# Designing a minibinder for a Deinococcus response regulator

The target is a two-component system response regulator from Deinococcus.

Target sequence: MSTRSLPVLLAEDNEGYSYLTRRLLERINPAFDVQVARDGQEALSAVREHPPRLMLLDLVMPSLSGLELLRHLKSDPSTSAMPIIVLTGHDDDHNVRGAYQQYANAVLIKPDTPERLQAALSALNAFWFHHVLFAPDRPPSSELS

Starting binder sequence: MDEDFKESASEALGVVAGDKLSKEEIKELVSDVQKKMQEKGMDLDSLETRSLAMQILTQKVYQ

Predicted structure:
């Protein structure tokens, strides 16, 4: 689809989970163009090279200091307005508290249920991108054949 | 009537907050934030405003 116009960055190192989450995002909003980053350096590079309109950040990744990445992105004016959904594990009050303290826009418990994840992502998409999804927009004037 | 912001923000915060806030507390928080943003002349339909709104609302859930 050459009309995808909403870059989304998914920072997740588990290939199975990243595949399922990517598919869920694309079903919720067909305009989402999902890129996967497997660690913090890939995520920072992706943000610079292809600035996302939405980021999902999985704190459960063992090789990523996700709270420090979140703090960096929220302290930088060029990225602080970007909505960041933090995914964290069950019974991880420290990471939940840390994510809110570092200005995450939402914190979702990753292993909860797929149904709750879908409901939360759908509601956040509707709030942040509702007008884009339901607007009968024509493709940009860059209609390439 | 611009009820879309209030309704969709309330729904989004409800799913994010889980059992931490009642439905009445959610509606009150969203109304307060919406009113303050309107008083500052912010565009309630822009992504920048709506991203900031959830950030503020999420902070209040923690407290």
């Amino acid at each position: 689809m050459s009309t995808r116009s909403l870059p989304v960055l998914l920072a997740e190192d588990n290939e199975g989970y990243s595949y399922l989450t990517r598919r869920l995002l694309e079903r919720i909003n067909p305009a989402f163009d999902v890129q996967v980053a497997r660690d913090g350096q890939e995520a920072l590079s992706a943000v610079r090279e292809h600035p996302p309109r939405l980021m999902l950040l999985d704190l459960v990744m063992p090789s990523l200091s996700g709270l420090e990445l979140l703090r960096h992105l929220k302290s930088d004016p060029s990225t602080s307005a970007m909505p960041i959904i933090v995914l964290t594990g069950h019974d991880d009050d420290h990471n939940v508290r840390g994510a809110y303290q570092q200005y995450a826009n939402a914190v979702l418990i990753k292993p909860d249920t797929p149904e709750r994840l879908q409901a939360a992502l759908s509601a956040l998409n509707a709030f942040w991108f509702h007008h884009v999804l339901f607007a009968p927009d024509r493709p940009p004037s860059s209609e390439l054949s | 009537m611009d009820e879309d912001f209030k309704e969709s923000a309330s729904e989004a915060l409800g799913v994010v907050a889980g059992d931490k806030l009642s439905k009445e507390e959610i509606k009150e928080l969203v109304s307060d934030v919406q009113k303050k943003m309107q008083e500052k002349g912010m565009d309630l339909d822009s992504l920048e405003t709506r991203s900031l709104a959830m950030q503020i609302l999420t902070q209040k859930v923690y407290q």

All structures and binding outcomes here are computed predictions, and none has been measured.

## Round 1: R50L and S51L

How are the binder substitutions R50L and S51L expected to affect binding relative to the starting design?

Prediction: Binding is likely much impaired. In the binder's third helix, R50 hydrogen-bonds to the backbone of target F127, while S51 hydrogen-bonds to target N105 and the backbone of A81. Leucine side chains cannot make such bonds, which may explain why the variant cannot be placed reliably on the target. The starting design remains the current lead.

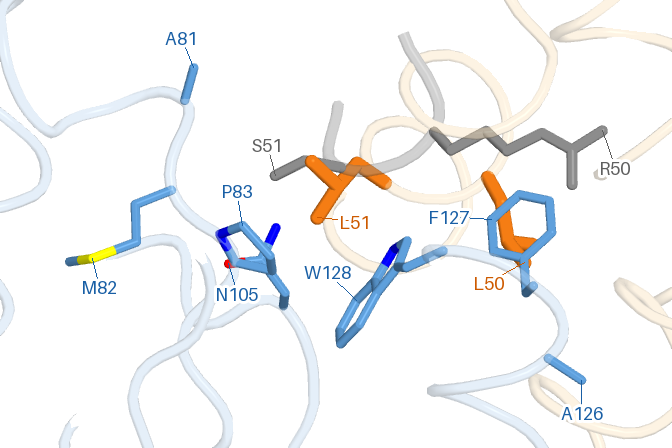
S51L and R50L are overlaid on the earlier pose, with old side chains gray, new ones orange, and target residues including A81, N105 and F127 blue. These views use one predicted model apiece and draw its polar contacts as dashes; the discussion ignores those that don't recur across predictions.

## Round 2: S51L, M54Y and Y62I

Is the combination of S51L, M54Y and Y62I an upgrade?

Prediction: No, a large downgrade. In the current lead, M54 lies against target L124, F127 and W128, and Y62 against target Y100. The variant has no dependable binding geometry. Lost hydrogen bonds at 51, crowding at 54 or the missing ring at 62 could each contribute.

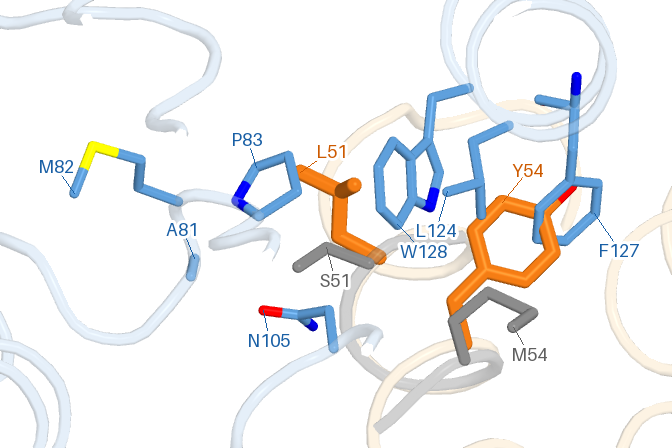
S51L and M54Y are overlaid on the earlier pose near target P83, N105, L124, F127 and W128.

## Round 3: V16I and L47E

Do V16I and L47E reduce the binder's affinity for the target?

Prediction: Yes, modelled affinity falls sharply. In the first helix, position 16 shifts its contact from target L124 to A106. Binder L47 rests against target P83, W128 and F129, whereas E47 keeps only F129 and forms a salt bridge with target R53. The charge pair may be poor compensation for the lost nonpolar contact.

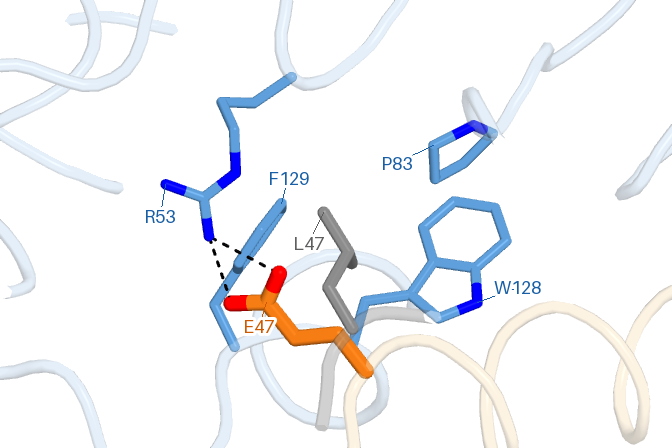
L47E is shown with target R53, P83, W128 and F129.

## Round 4: F5M, A12F and R50L

Where does the variant with F5M, A12F and R50L land relative to the current lead?

Prediction: Far below it. Binder M5 and L50 still touch target F127, but the hydrogen bonds at 50 disappear. Binder A12 meets target A123 and L124, and F12 extends to I85, A106, L108 and W128 as well. Meanwhile, binder S51 loses target A81 and P83. The large ring may shift the binder's seating, so extra contacts need not mean a better fit.

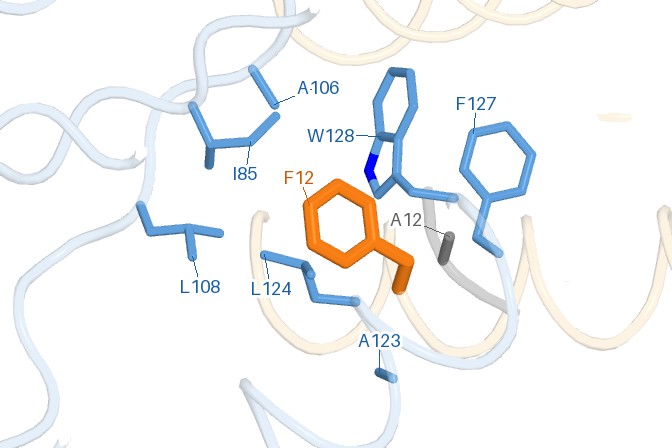
A12F is shown among target I85, A106, L108, A123, L124 and W128.

## Round 5: D45I, R50H and S51T

Are D45I, R50H and S51T an upgrade over the current lead for binding?

Prediction: No, they are expected to be a major downgrade. Binder D45, in a loop, only grazes target H131, while R50 and S51 supply hydrogen bonds. Histidine lacks arginine's reach, and threonine adds a methyl group beside the hydroxyl. Either could disturb those bonds, but the modelled complex is too uncertain to tell.

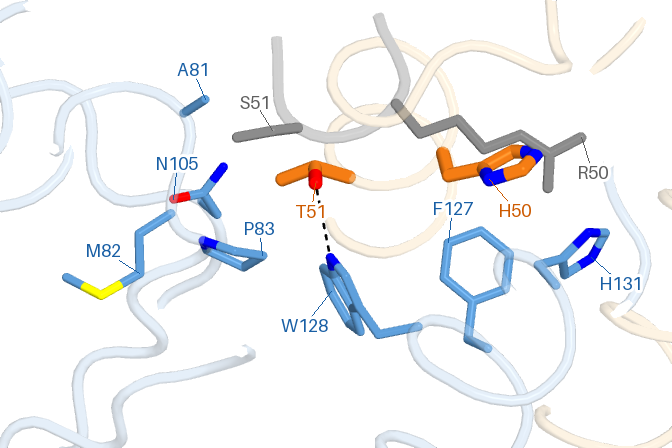
S51T and R50H appear with target A81, P83, N105, F127 and W128.

## Round 6: V16W, L47D and Y62Q

What is the expected binding outcome of V16W, L47D and Y62Q?

Prediction: Binding is likely far weaker than in the current lead. Binder V16 ordinarily meets target L124, L47 the patch around target W128, and Y62 target Y100. The variant finds no convincing placement. Bulk at 16, charge at 47 and ring loss at 62 plausibly upset several hydrophobic contacts at once.

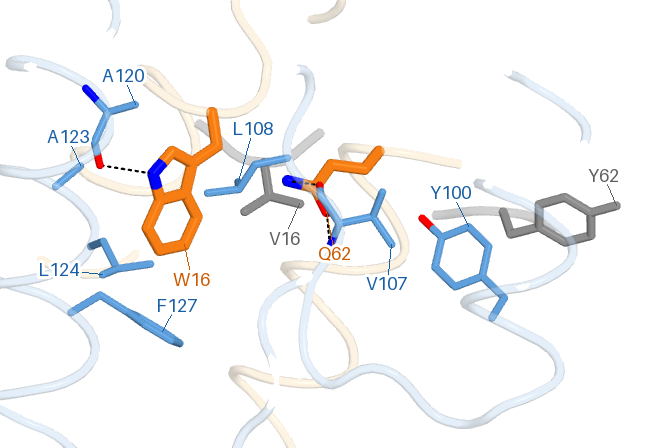
V16W and Y62Q appear with target Y100, V107, L108 and L124.

## Round 7: L47I and R50Q

Is pairing L47I with R50Q an upgrade?

Prediction: No, a steep downgrade. Isoleucine branches closer to the backbone than leucine and may fit less well against target P83, W128 and F129. Glutamine is shorter than arginine and may miss the backbone of target F127. With no trustworthy arrangement for this variant, both explanations are tentative.

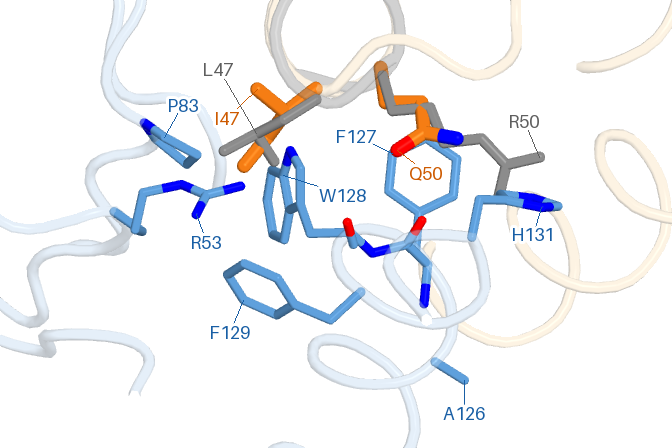
L47I and R50Q are shown near target P83, F127, W128 and F129.

## Round 8: S8N, E11F and S51D

Do S8N, E11F and S51D reduce affinity?

Prediction: Yes, computed affinity drops greatly. In the current lead, S8 sits against target F127 and E11 brushes target A123. D51 would put a negative charge where serine donates a hydrogen bond to the backbone of target A81. That is a plausible mismatch, although the variant's position is unresolved and the other substitutions may share the blame.

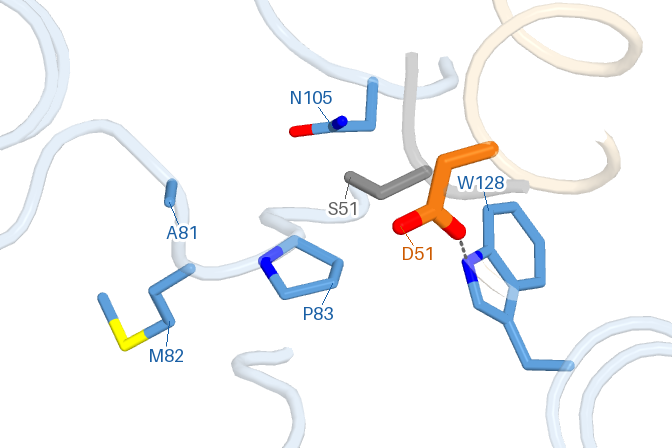
S51D is shown with target A81, M82, P83, N105 and W128.

## Round 9: A12V, V16I and L47F

Where does the variant with A12V, V16I and L47F land relative to the current lead?

Prediction: Above it. Binder V12 keeps target A123 and L124 and adds F127, while I16 trades target L124 for A106. Binder F47 retains target P83, W128 and F129 and also reaches R53. Hydrogen bonds rearrange too, with binder S51 gaining one to target W128 and losing the one to A81.

Modest hydrophobic growth appears to fill the interface better. Because V16I also occurs in round 3, L47E looks the likelier cause of that decline. All three substitutions carry forward into the new current lead.

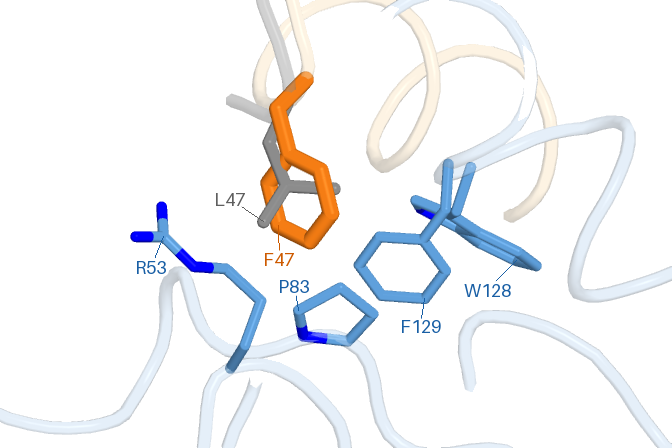
L47F is shown with target R53, P83, W128 and F129.

## Round 10: F47L and Y62H

Are F47L and Y62H an upgrade over the current lead for binding?

Prediction: No, a downgrade is expected. Binder L47 holds target W128 and F129 but gives up R53 and P83. Binder H62 stays against target V96 and Y100, yet loses the tyrosine's contact with target V107 and its hydrogen bond to that residue's backbone. Shorter reach at either end of the third helix could account for the result.

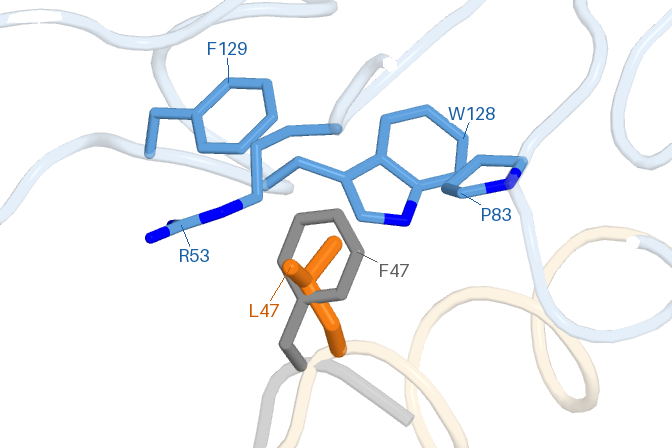
F47L appears beside target R53, P83, W128 and F129.

## Round 11: M54N and Y62F

How is binding expected to change with M54N and Y62F?

Prediction: It is likely much impaired relative to the current lead. Binder N54 keeps target F127 and W128 and gains a hydrogen bond to the backbone of N105, but puts a polar amide in aromatic surroundings. Binder F62, lacking the hydroxyl, loses target V96 and V107 and retains only Y100. The new bond may not repay those costs.

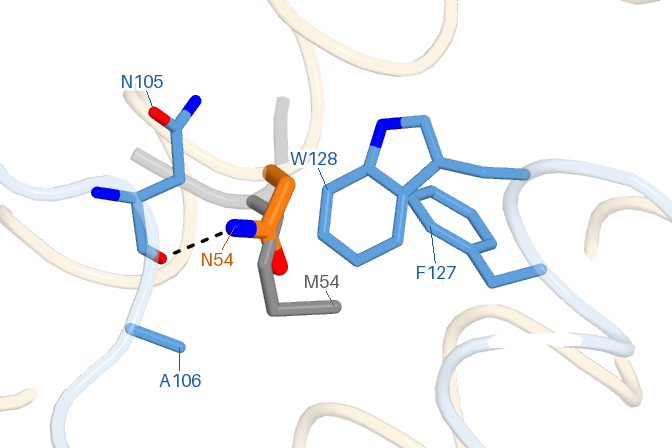
M54N is shown with target N105, A106, F127 and W128.

## Round 12: I16V, M54L and Q55E

Is the combination of I16V, M54L and Q55E an upgrade?

Prediction: No, a substantial downgrade. Binder L54 preserves contact with target F127 and W128 and adds A106, which the shortened V16 now only skims. Binder E55 loses the glutamine's hydrogen bonds to the backbone at target Y103 and N105, and binder Q59 and Y62 lose backbone partners too. This end of the helix seems to loosen, perhaps because glutamate's side chain cannot donate a hydrogen bond.

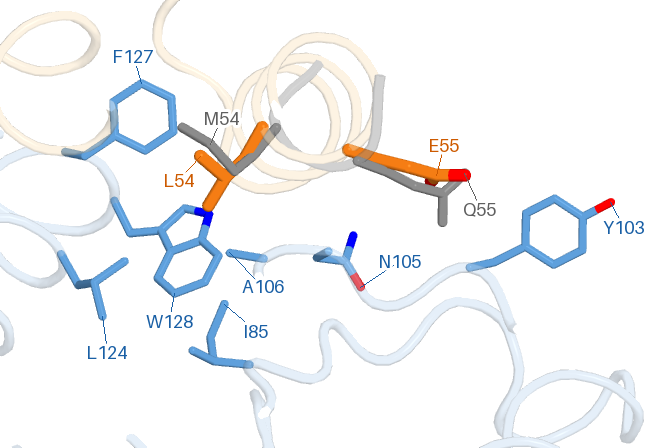
M54L and Q55E appear with target Y103, N105, A106, F127 and W128.

## Round 13: M1F, V12Q and Q59L

Do M1F, V12Q and Q59L reduce affinity?

Prediction: Yes, predicted affinity falls steeply. In the current lead, M1 touches target H131, V12 nestles against target A123, L124 and F127, and Q59 hydrogen-bonds to the backbone of target Y100. No reliable complex emerges for the variant. Adding polarity at 12 and removing it at 59 could both be costly.

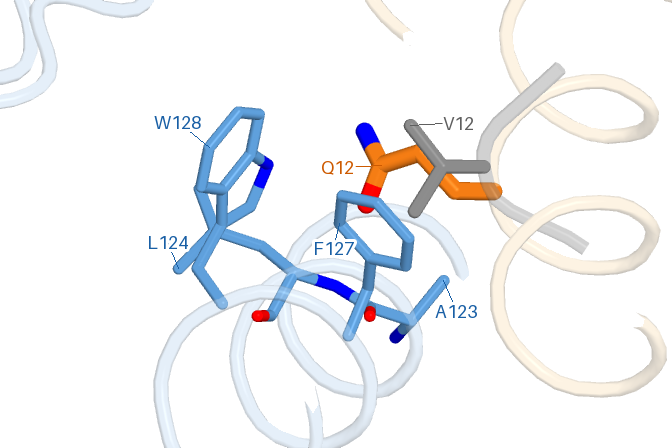
V12Q is shown with target A123, L124, F127 and W128.

## Round 14: V12A, E28K and F47L

Where does the variant with V12A, E28K and F47L land relative to the current lead?

Prediction: Below it. Binder A12 no longer reaches target F127, and position 28, in the second helix, makes no lasting target contact with either charge. L47 here touches the same target residues as F47, though leucine offers less surface. The result fits a benefit from V12, F47 or both, without separating them.

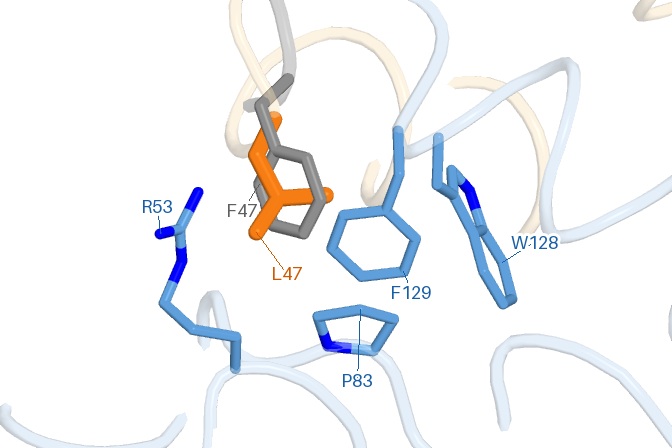
F47L is shown against target R53, P83, W128 and F129.

## Round 15: F5L, V12F and I16V

Are F5L, V12F and I16V an upgrade over the current lead for binding?

Prediction: No, they are modelled as a large downgrade. Binder L5 still meets target F127, and position 16 moves from target A106 to L108. F12 again stretches to target I85, A106, L108 and W128, while binder T58 loses target V107. As in round 4, phenylalanine may be too large at 12, but both variants also remove the binder's F5 ring.

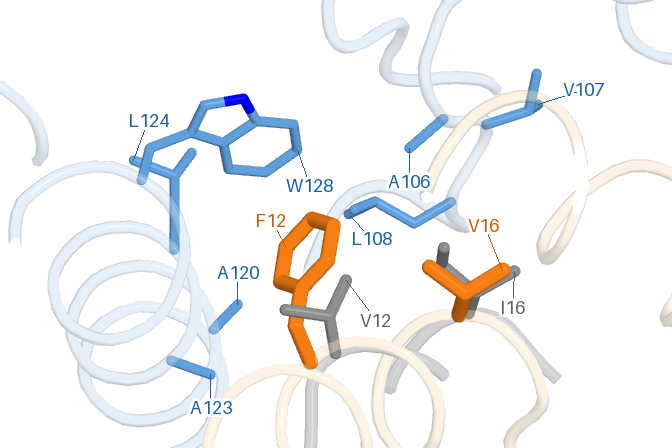
V12F and I16V appear with target A106, L108, A123, L124 and W128.

## Round 16: V15L and K20R

What is the expected binding outcome of V15L and K20R?

Prediction: Binding is likely improved over the current lead. Binder L15 contacts target A120 just as valine does, and loop position 20 has no consistent target partner before or after. The contacts do not explain the gain. Leucine may cover A120 more fully or stabilize the first helix, since it favors helices more than valine does. Both substitutions join the current lead.

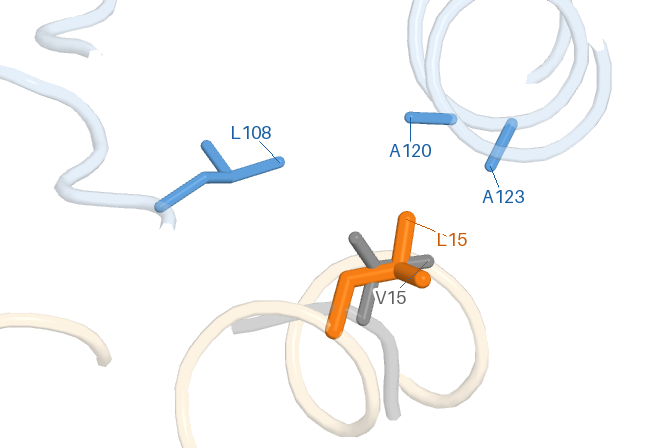
V15L is shown with target L108, A120 and A123.

## Round 17: D2E and Q55M

Is pairing D2E with Q55M an upgrade?

Prediction: No, more of a sidegrade. Binder position 2 has no persistent target contact in either form. Binder M55 loses the hydrogen bond to target Y103 but still lies against that residue and keeps its backbone bond to target N105. The side-chain bond thus seems dispensable, suggesting that round 12 reflects the added charge or the accompanying substitutions instead. Neither substitution is kept.

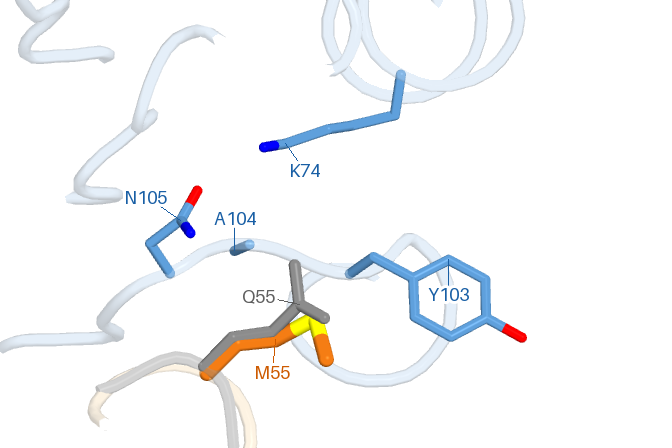
Q55M appears with target K74, Y103, A104 and N105.

## Round 18: F5G, D45A and T58I

Do F5G, D45A and T58I reduce affinity?

Prediction: Yes, expected affinity is far lower. Glycine removes the ring that meets target F127 and may weaken the first helix. Isoleucine lacks the hydroxyl with which binder T58, beside target A106 and V107, bonds to the backbone of N105. Binder D45 has only a glancing contact with target H131. The variant's placement is uncertain, and no single cause can be assigned.

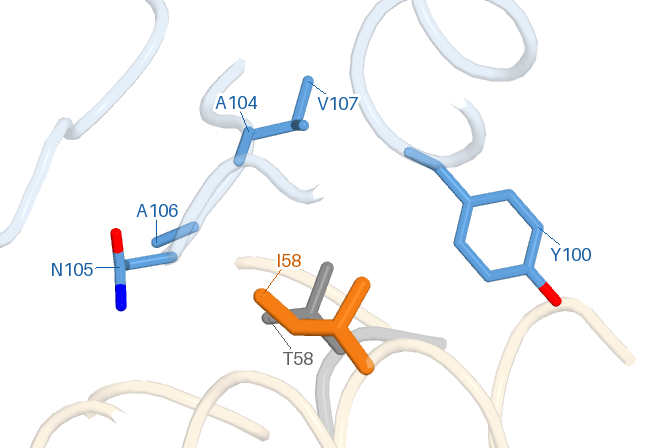
T58I is shown with target Y100, A104, N105, A106 and V107.

## The resulting design

The best design overall comes from round 16. It carries A12V, V15L, V16I, K20R and L47F, has a confidently modelled interface, and is predicted to bind better than the start.

Final binder sequence: MDEDFKESASEVLGLIAGDRLSKEEIKELVSDVQKKMQEKGMDLDSFETRSLAMQILTQKVYQ

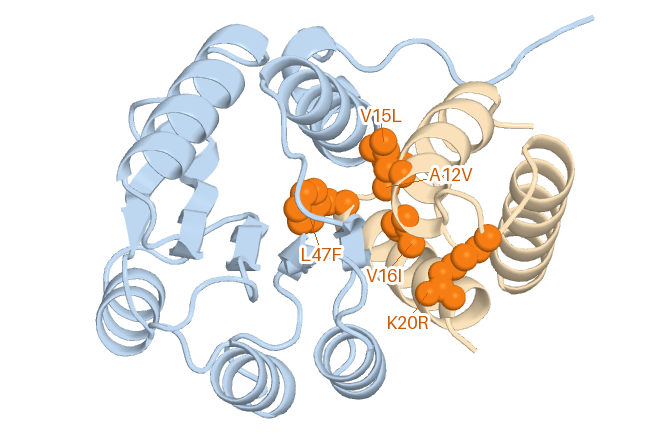
The final complex shows the target in pale blue and the binder in pale orange, with side chains that differ from the start as orange spheres.

## What does this target want from a binder?

The predictions favor a first helix with moderately sized hydrophobic side chains: V12 against target A123, L124 and F127, L15 against target A120, and I16 against target A106 and L108. Binder F5, S8 and A9 complete the cover of target F127.

On the third helix, they favor an aromatic F47 over target R53, P83, W128 and F129, a flexible, nonpolar M54 beside target F127 and W128, and Y62 against target V96 and Y100. Between these, binder R50, S51, T58 and Q59 supply hydrogen bonds, many to the target's backbone. Position 55 accepts glutamine or methionine.

The predictions disfavor variants with acidic residues at binder positions 47, 51 or 55, large rings at 12 or 16, polar amides at 12 or 54, or replacements of F5, R50, S51 or Y62. Since every substitution comes with others, these are patterns across combinations. Together they point toward enlarging hydrophobic contacts modestly while preserving the polar side chains that anchor the third helix.